The binder covers a largely helical face of a PIN domain-containing protein from Thiotrichaceae. Aromatic and aliphatic side chains share this surface with several acidic ones, and a short loop offers backbone groups for hydrogen bonding.

Target sequence: MALTYLDTSALAKWYLNEPRANEFSTWIQEQDDTHISSLTVTEFRCLLARRRRTREFSMEIEQWVFATFEMDIHDGHLIVHPLNDLHASGAVHLINSLPTVALRSLDAMHLSIARDIGARVIVTADRVMVEAANLLGFQVVRFD

Starting design, a 64-residue minibinder: GLPRRPVHRAAYALRLVQAAHSGEIDKEEARDFIEYARERASEASKVDRERLIRRLDIYERLLR

Predicted complex (target, then binder):
């Protein structure tokens, strides 16, 4: 199977009760290795905190969702790749190369990391990521 | 389809807990799936099985 990279919007479908989460679960089960980055970990932490603050779920649910995510990393179900300065400079290049896409800094960081680790597939629920990843030649699996 | 692998069943169970808390489904529906997932935890390795059972017990407690 081709190396599959999940951005934070896709990773959220793994753990959160969201539209198309069941479709995501059906699809992800057929993949060998699932790859994320240190950026994904931080963003998911922030996402959960935000949903707690907006009362979308309790503090206890917030805790156990993140704990479950950490257990899956520990057990090898999610492979976490480091974030470094090369990815930041790569992200600047990607933004420069896609002037017609409203690509935000963290979106560009995801794409830079995915390219660096040799990902062939980008999985996302973000329409801007779908557009950017397609233009960059990734195979895109979308759940927007 | 329902998740086939134990790790994905556990994640699905946690999503059902969320759905029950929001009132989207009955707590009994979530509880029934947790029991189904517990029964099938034997499909995992011995070490993973124990961890999965602990997770599922926690998720069931969240429904109370």
């Amino acid at each position: 199977m081709a190396l599959t990279y999940l951005d934070t919007s896709a990773l959220a479908k793994w753990y959160l009760n969201e539209p198309r989460a069941n479709e995501f679960s059906t699809w992800i089960q057929e993949q060998d290795d699932t790859h994320i980055s240190s950026l994904t970990v931080t963003e998911f932490r922030c996402l959960l905190a935000r949903r707690r603050r907006t009362r979308e779920f309790s503090m206890e649910i917030e805790q156990w969702v993140f704990a479950t995510f950490e257990m899956d990393i520990h057990d090898g179900h999610l492979i976490v790749h480091p974030l470094n300065d090369l990815h930041a400079s790569g992200a600047v290049h990607l933004i420069n190369s896609l002037p017609t896409v409203a690509l935000r800094s963290l979106d560009a960081m995801h794409l830079s990391i995915a390219r660096d680790i040799g990902a062939r597939v980008i999985v996302t629920a973000d329409r801007v990521m779908v557009e950017a990843a397609n233009l960059l030649g990734f195979q895109v699996v979308r759940f927007d | 389809g329902l998740p086939r692998r134990p790790v994905h069943r556990a994640a699905y169970a946690l999503r059902l807990v969320q759905a029950a808390h929001s009132g989207e489904i009955d707590k009994e529906e979530a509880r029934d799936f947790i029991e189904y997932a517990r029964e099938r935890a034997s499909e995992a390795s011995k070490v993973d099985r124990e961890r999965l059972i602990r997770r599922l017990d926690i998720y069931e407690r969240l429904l109370r």

Every structure and binding outcome here is predicted, and none is measured.

The binder's first helix reaches the target around Trp14, Asn17 and Gln29, while its third helix lies along the target stretch from Glu60 to Asp75. Each mutant is built on, and compared with, the template, meaning the best design so far. Mutations are always in the binder.

The first mutant has alanine in place of Val17, phenylalanine in place of His21 and methionine in place of Tyr59. Val17 and His21, on the first helix, graze target Ile61, and Tyr59, on the third, hydrogen-bonds to target Thr68. Predicted binding is much weaker, and the template stays. No reliable complex emerges. Losing the tyrosine hydroxyl may matter, but the three effects cannot be separated.

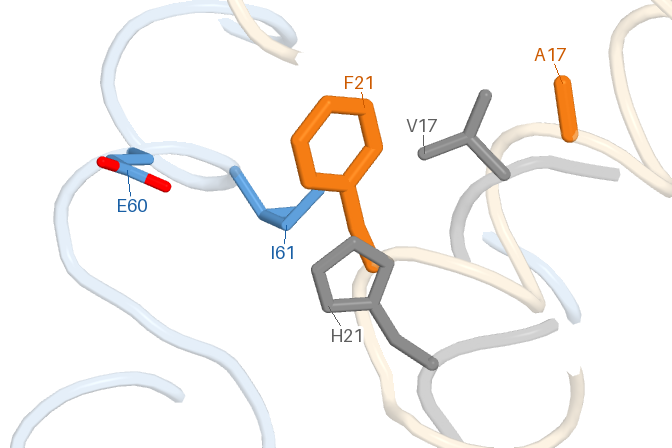
Phenylalanine in place of His21 and alanine in place of Val17, with old side chains gray, new ones orange, and target Glu60 and Ile61 blue. Dashes in these pictures mark polar contacts in a single prediction; the discussion ignores those that don't recur across predictions.

Next comes phenylalanine in place of His8, a first-helix residue resting against target Trp14, Ile28 and Gln29. Predicted binding is stronger, and this mutant becomes the template. The new ring keeps the same neighbors, so the likely gain is a less polar ring of similar size on a mostly hydrophobic patch.

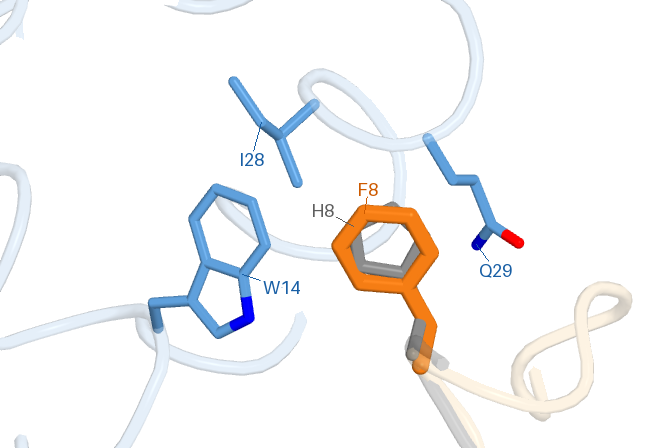
Phenylalanine in place of His8, beside target Trp14, Ile28 and Gln29.

In the binder's opening loop, lysine goes in place of Arg5, which touches target Gln29 and hydrogen-bonds to its backbone. Predicted binding is essentially unchanged, so the template keeps arginine. Lysine preserves both interactions, and its own backbone also bonds to Gln29. Either long, basic side chain seems to serve.

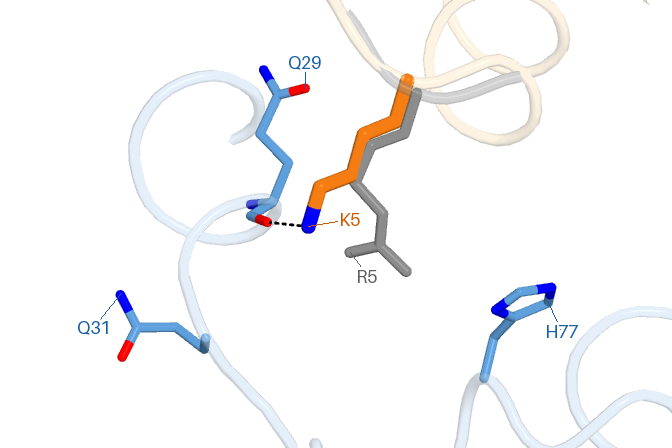
Lysine in place of Arg5, with target Gln29, Gln31 and His77.

Glutamate in place of Leu62 alters a third-helix residue that lies against target Glu60 and Trp64. The result is much weaker predicted binding. Glutamate touches and hydrogen-bonds to Trp64, and binder Arg51 gains a hydrogen bond to target His74. These apparently cannot repay the cost of putting a charge where leucine covered an aromatic ring.

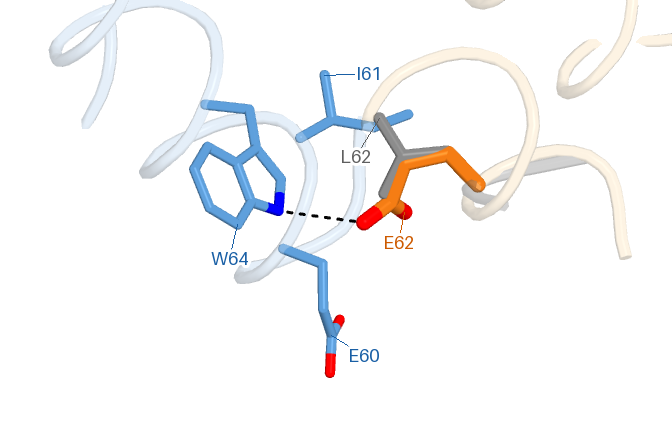
Glutamate in place of Leu62, near target Glu60, Ile61 and Trp64.

Another mutant carries tryptophan in place of Gln18. This first-helix glutamine hydrogen-bonds to the backbone of target Tyr15 and Asn17 and contacts Leu16, Asn17 and Phe57. Binding is predicted to be far weaker, and the binder cannot be placed with confidence. A bulky indole probably neither fits here nor reproduces the amide's hydrogen bonds.

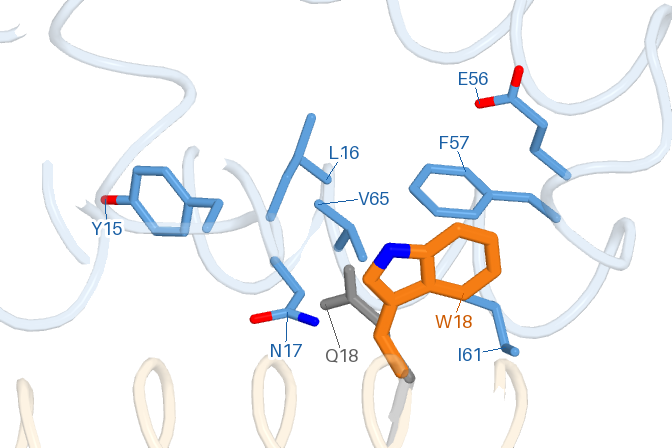
Tryptophan in place of Gln18, with target residues including Tyr15, Leu16, Asn17 and Phe57.

Proline in place of Val7, arginine in place of Tyr12 and leucine in place of Ala37 come together. On the first helix, Val7 contacts target His77 and Tyr12 brushes target Asn22; Ala37, on the second, has no steady target partner. Predicted binding is much weaker. With no dependable model of the complex, this mutant alone cannot tell us which mutation is responsible.

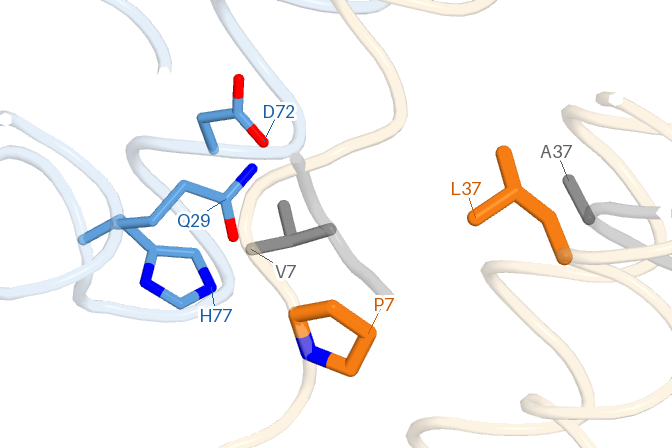
Proline in place of Val7 and leucine in place of Ala37, with target Gln29, Asp72 and His77.

The next mutant combines phenylalanine in place of Arg15, valine in place of Arg55 and asparagine in place of Leu62. From the first helix, Arg15 hydrogen-bonds to target Asn22, Ser25 and the Trp14 backbone, and lies along Tyr15, Leu16, Asn17 and Ala21. From the third, Arg55 touches target Met71 and forms salt bridges with Asp72 and Asp75, while Leu62 meets target Glu60 and Trp64. Predicted binding weakens sharply, and no convincing complex forms. Removing hydrogen bonds, charge pairs and hydrophobic contact at once is plausibly too much, though each one's share is unknown.

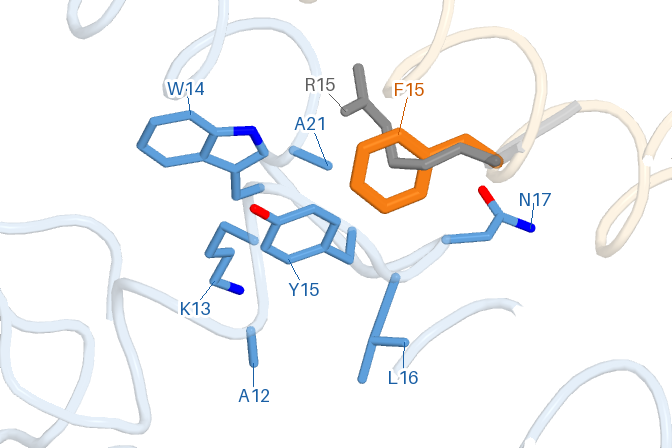
Phenylalanine in place of Arg15, laid onto the template's pose near target Trp14, Tyr15, Leu16 and Asn17.

Aspartate goes in place of Ala19, a first-helix residue that just reaches target Asn17. Predicted binding is weaker. The aspartate and the backbone of binder Arg15 both gain hydrogen bonds to Asn17. However, Arg15 loses its bond to the target Trp14 backbone, and binder Gln18 loses its contact with target Leu16 and its bond to the Asn17 backbone. The new bonds seem to displace a better arrangement.

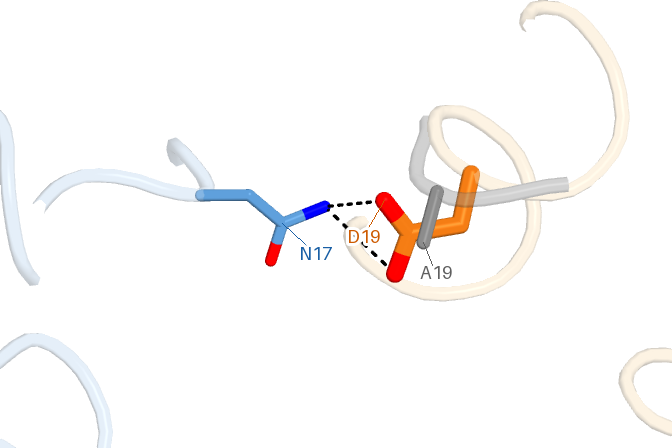
Aspartate in place of Ala19, beside target Asn17.

With lysine in place of Leu62, the side chain against target Glu60 and Trp64 becomes basic. This gives much weaker predicted binding. Lysine keeps both neighbors and forms a salt bridge with Glu60, but binder Ile58 leaves target Trp64 and binder Gln18 no longer nestles against target Asn17. Since both charges fare poorly, leucine's hydrophobicity is probably what counts.

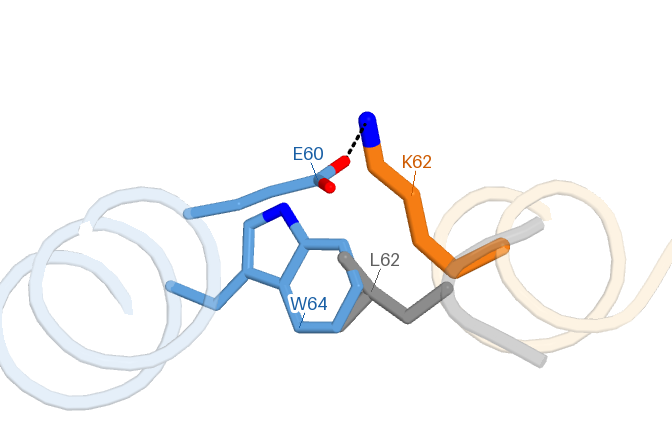
Lysine in place of Leu62, with target Glu60 and Trp64.

Valine in place of Arg15 changes the residue that bonds to target Trp14, Asn22 and Ser25. Predicted binding is far weaker. Valine touches only target Leu16 and Asn17, and the likely trouble is that it has neither arginine's reach nor its hydrogen-bond donors.

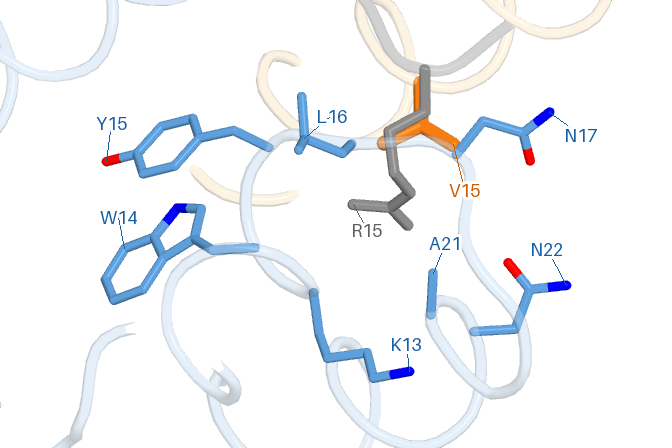
Valine in place of Arg15, with target residues including Trp14, Leu16, Asn17 and Asn22.

Glutamate in place of Arg15 puts an acid at the same site, by the target Trp14 backbone. Predicted binding comes out much weaker, with no trustworthy placement of the binder. A carboxylate cannot donate hydrogen bonds as arginine does, and would presumably sit badly against a backbone carbonyl.

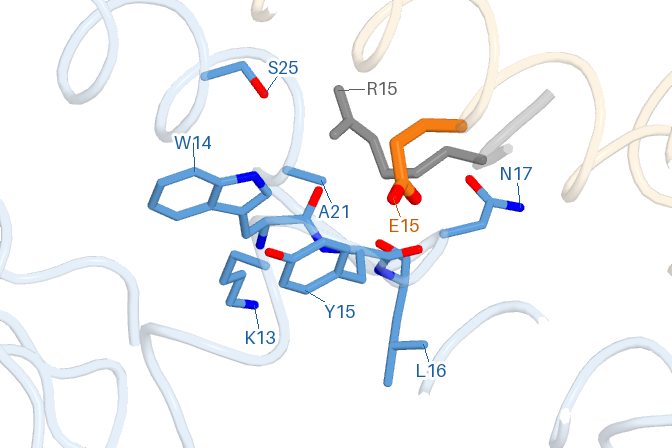
Glutamate in place of Arg15, laid onto the template's pose near target Trp14, Asn17 and Ser25.

Alanine goes in place of Val7, which leans on target His77. The mutant has weaker predicted binding. Alanine still touches His77, but binder Arg15 and Gln18 lose their close packing with target Asn17, and binder Arg55 loses its salt bridge to target Asp75. The smaller side chain may let the binder settle differently.

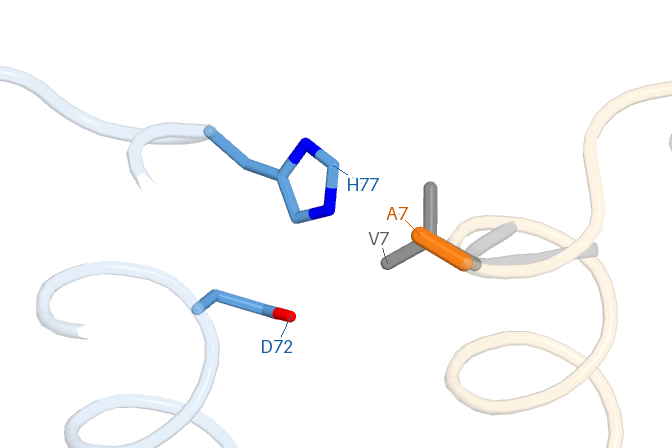
Alanine in place of Val7, near target Asp72 and His77.

Three first-helix mutations follow: glutamate in place of Leu14, asparagine in place of Gln18 and tryptophan in place of His21. In the template, Leu14 sits on target Val65 and Thr68, Gln18 bonds to the backbone of target Tyr15 and Asn17, and His21 meets target Ile61. Predicted binding is much weaker, and the complex is left uncertain. A buried charge, a shortened amide and a larger ring could each contribute.

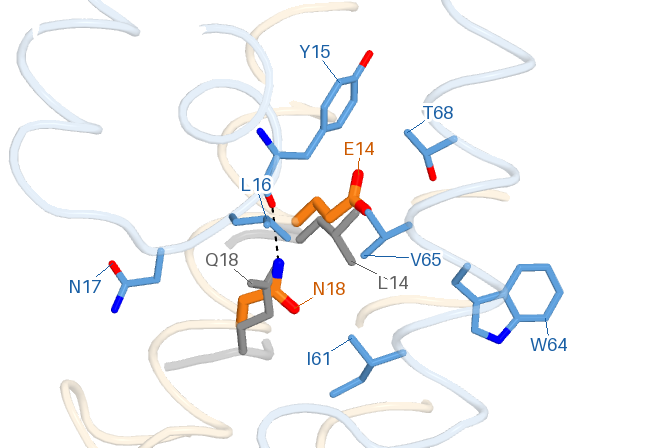
Asparagine in place of Gln18 and glutamate in place of Leu14, with target residues including Tyr15, Asn17, Val65 and Thr68.

Isoleucine in place of Leu14 presents an isomer to target Val65 and Thr68. Binding is predicted to be weaker. Isoleucine only skims target Tyr15 and Val65, suggesting that shape matters here as well as hydrophobicity.

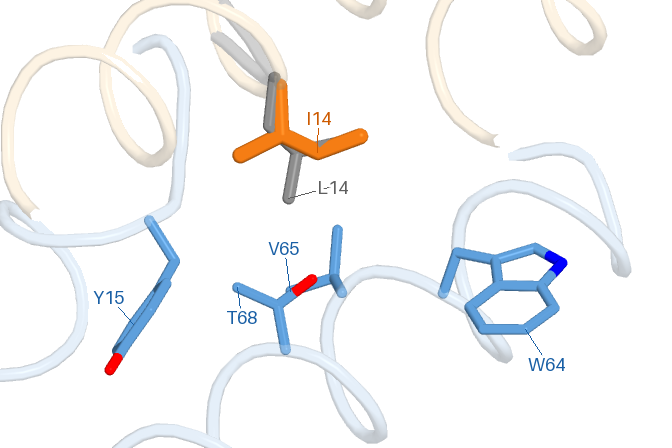
Isoleucine in place of Leu14, among target Tyr15, Trp64, Val65 and Thr68.

Tryptophan in place of Phe8 enlarges the ring against target Trp14, Ile28 and Gln29. Predicted binding is far weaker. Those contacts persist, and binder Arg5 and Arg15 gain bonds to the backbone of target Gln31 and Ala21, respectively. Yet Arg15 loses its bond to the target Trp14 backbone and its contact with Asn17, and binder Gln18 loses its bond to the Asn17 backbone. The extra bulk may nudge the first helix out of position.

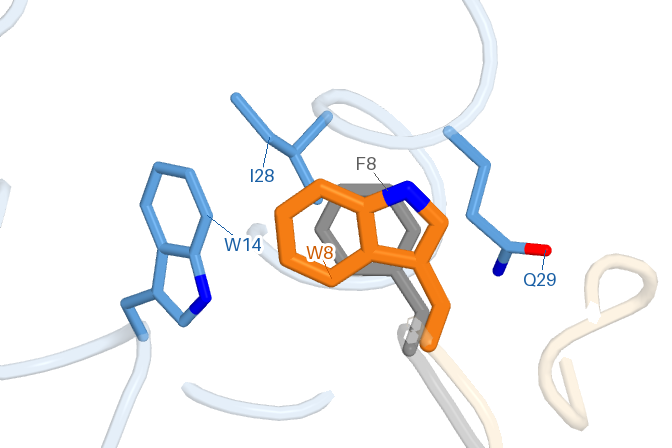
Tryptophan in place of Phe8, beside target Trp14, Ile28 and Gln29.

Serine goes in place of Arg15, the partner of target Trp14, Asn22 and Ser25. Much weaker predicted binding follows, without a well-defined complex. Serine can hydrogen-bond but is probably too short to span this site.

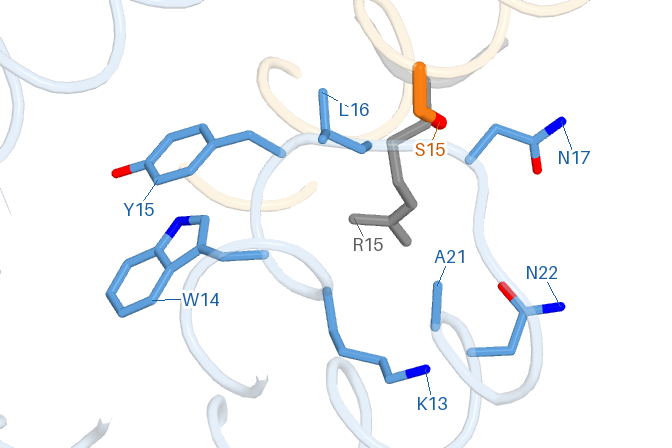
Serine in place of Arg15, with target residues including Trp14, Asn17, Ala21 and Asn22.

Phenylalanine in place of Leu14 brings a ring to the contact with target Val65 and Thr68. Predicted binding is much weaker, and the binder finds no reliable position. Together with the isoleucine result, this suggests a space closely matched to leucine.

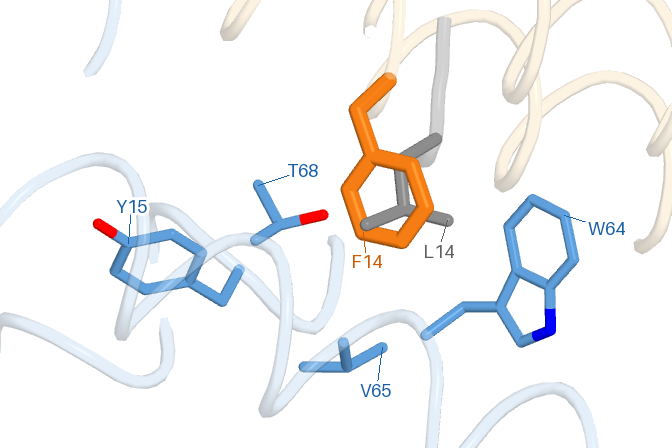
Phenylalanine in place of Leu14, among target Tyr15, Trp64, Val65 and Thr68.

Arginine in place of Tyr12, which lightly touches target Asn22, now appears alone. Predicted binding is stronger, making this the new template. Arginine also just brushes Asn22, and binder Arg15 loses its hydrogen bond to target Ser25. The contacts do not explain the gain.

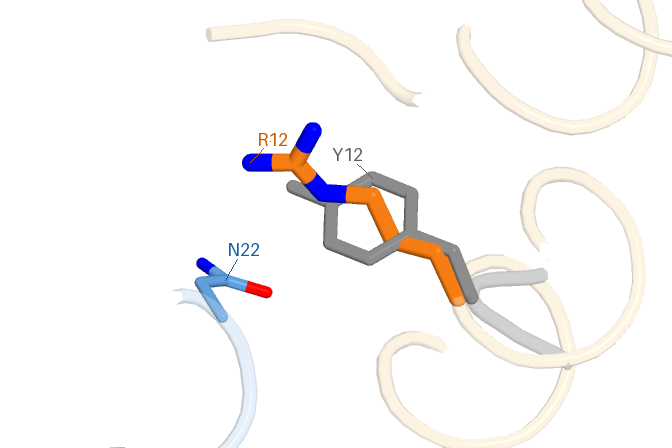
Arginine in place of Tyr12, near target Asn22.

Another mutant has lysine in place of Arg5, proline in place of Val7 and leucine in place of Arg9. Arg5 bonds to the backbone of target Gln29, Val7 contacts target His77, and Arg9, on the first helix, has no lasting target contact. Binding is predicted to be stronger, and all three mutations enter the template. Lysine and proline keep the old contacts, leucine makes no steady one, and binder Arg51 now also rests against target Asp75. Proline might steady the start of the helix, but no single mutation can be credited. Since Pro7 and Arg12 are tolerated together here, leucine in place of Ala37 becomes the suspect in the earlier triple, though it is never tested alone.

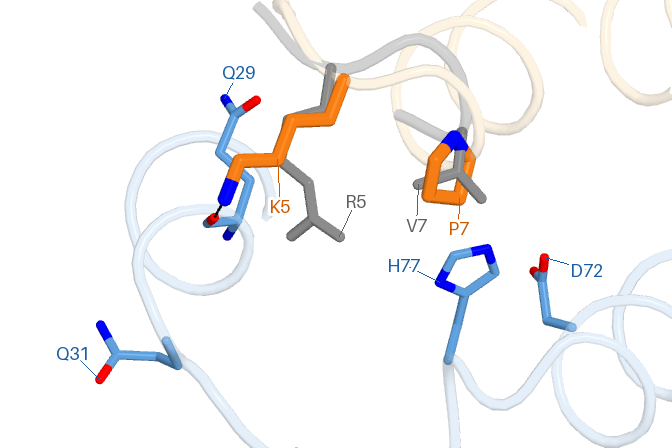
Lysine in place of Arg5 and proline in place of Val7, with target Gln29, Gln31, Asp72 and His77.

This template is the best design overall, carrying Lys5, Pro7, Phe8, Leu9 and Arg12. Its predicted binding is much stronger than the starting design's, and its interface is modelled with confidence.

Final sequence: GLPRKPPFLAARALRLVQAAHSGEIDKEEARDFIEYARERASEASKVDRERLIRRLDIYERLLR

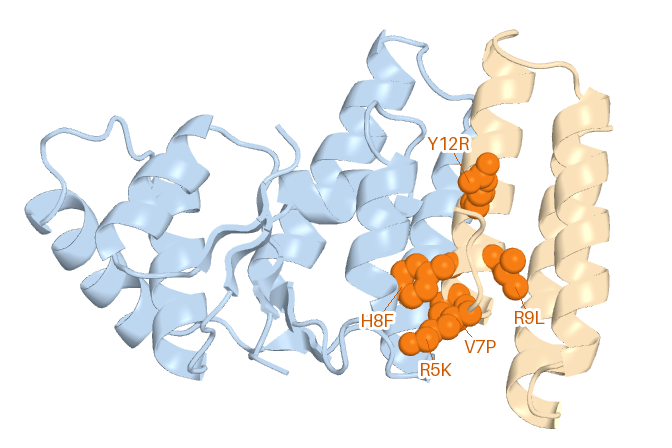
The final complex, with the target pale blue, the binder pale orange and side chains that differ from the start as orange spheres.

Against this target, the predictions favor closely fitted hydrophobic side chains at three binder positions: phenylalanine at 8 against target Trp14 and Ile28, leucine at 14 against Val65 and Thr68, and leucine at 62 against Trp64. They also favor arginine at 15 and glutamine at 18, which hydrogen-bond to the target backbone between Trp14 and Asn17. Binder Arg51 and Arg55 pair with the target's acidic patch at Asp72 and Asp75, and binder Tyr59 bonds to target Thr68, though no single mutation tests these three. At the margins, position 5 accepts lysine or arginine, 7 accepts valine or, in combination, proline, and 12 does better with arginine than tyrosine.

The predictions disfavor either charge at 62, tryptophan at 8 or 18, a reshaped side chain at 14, a short or acidic one at 15, alanine at 7 and aspartate at 19. An added hydrogen bond or salt bridge appears to be a poor trade when it costs hydrophobic packing or the existing bonds to the target's backbone.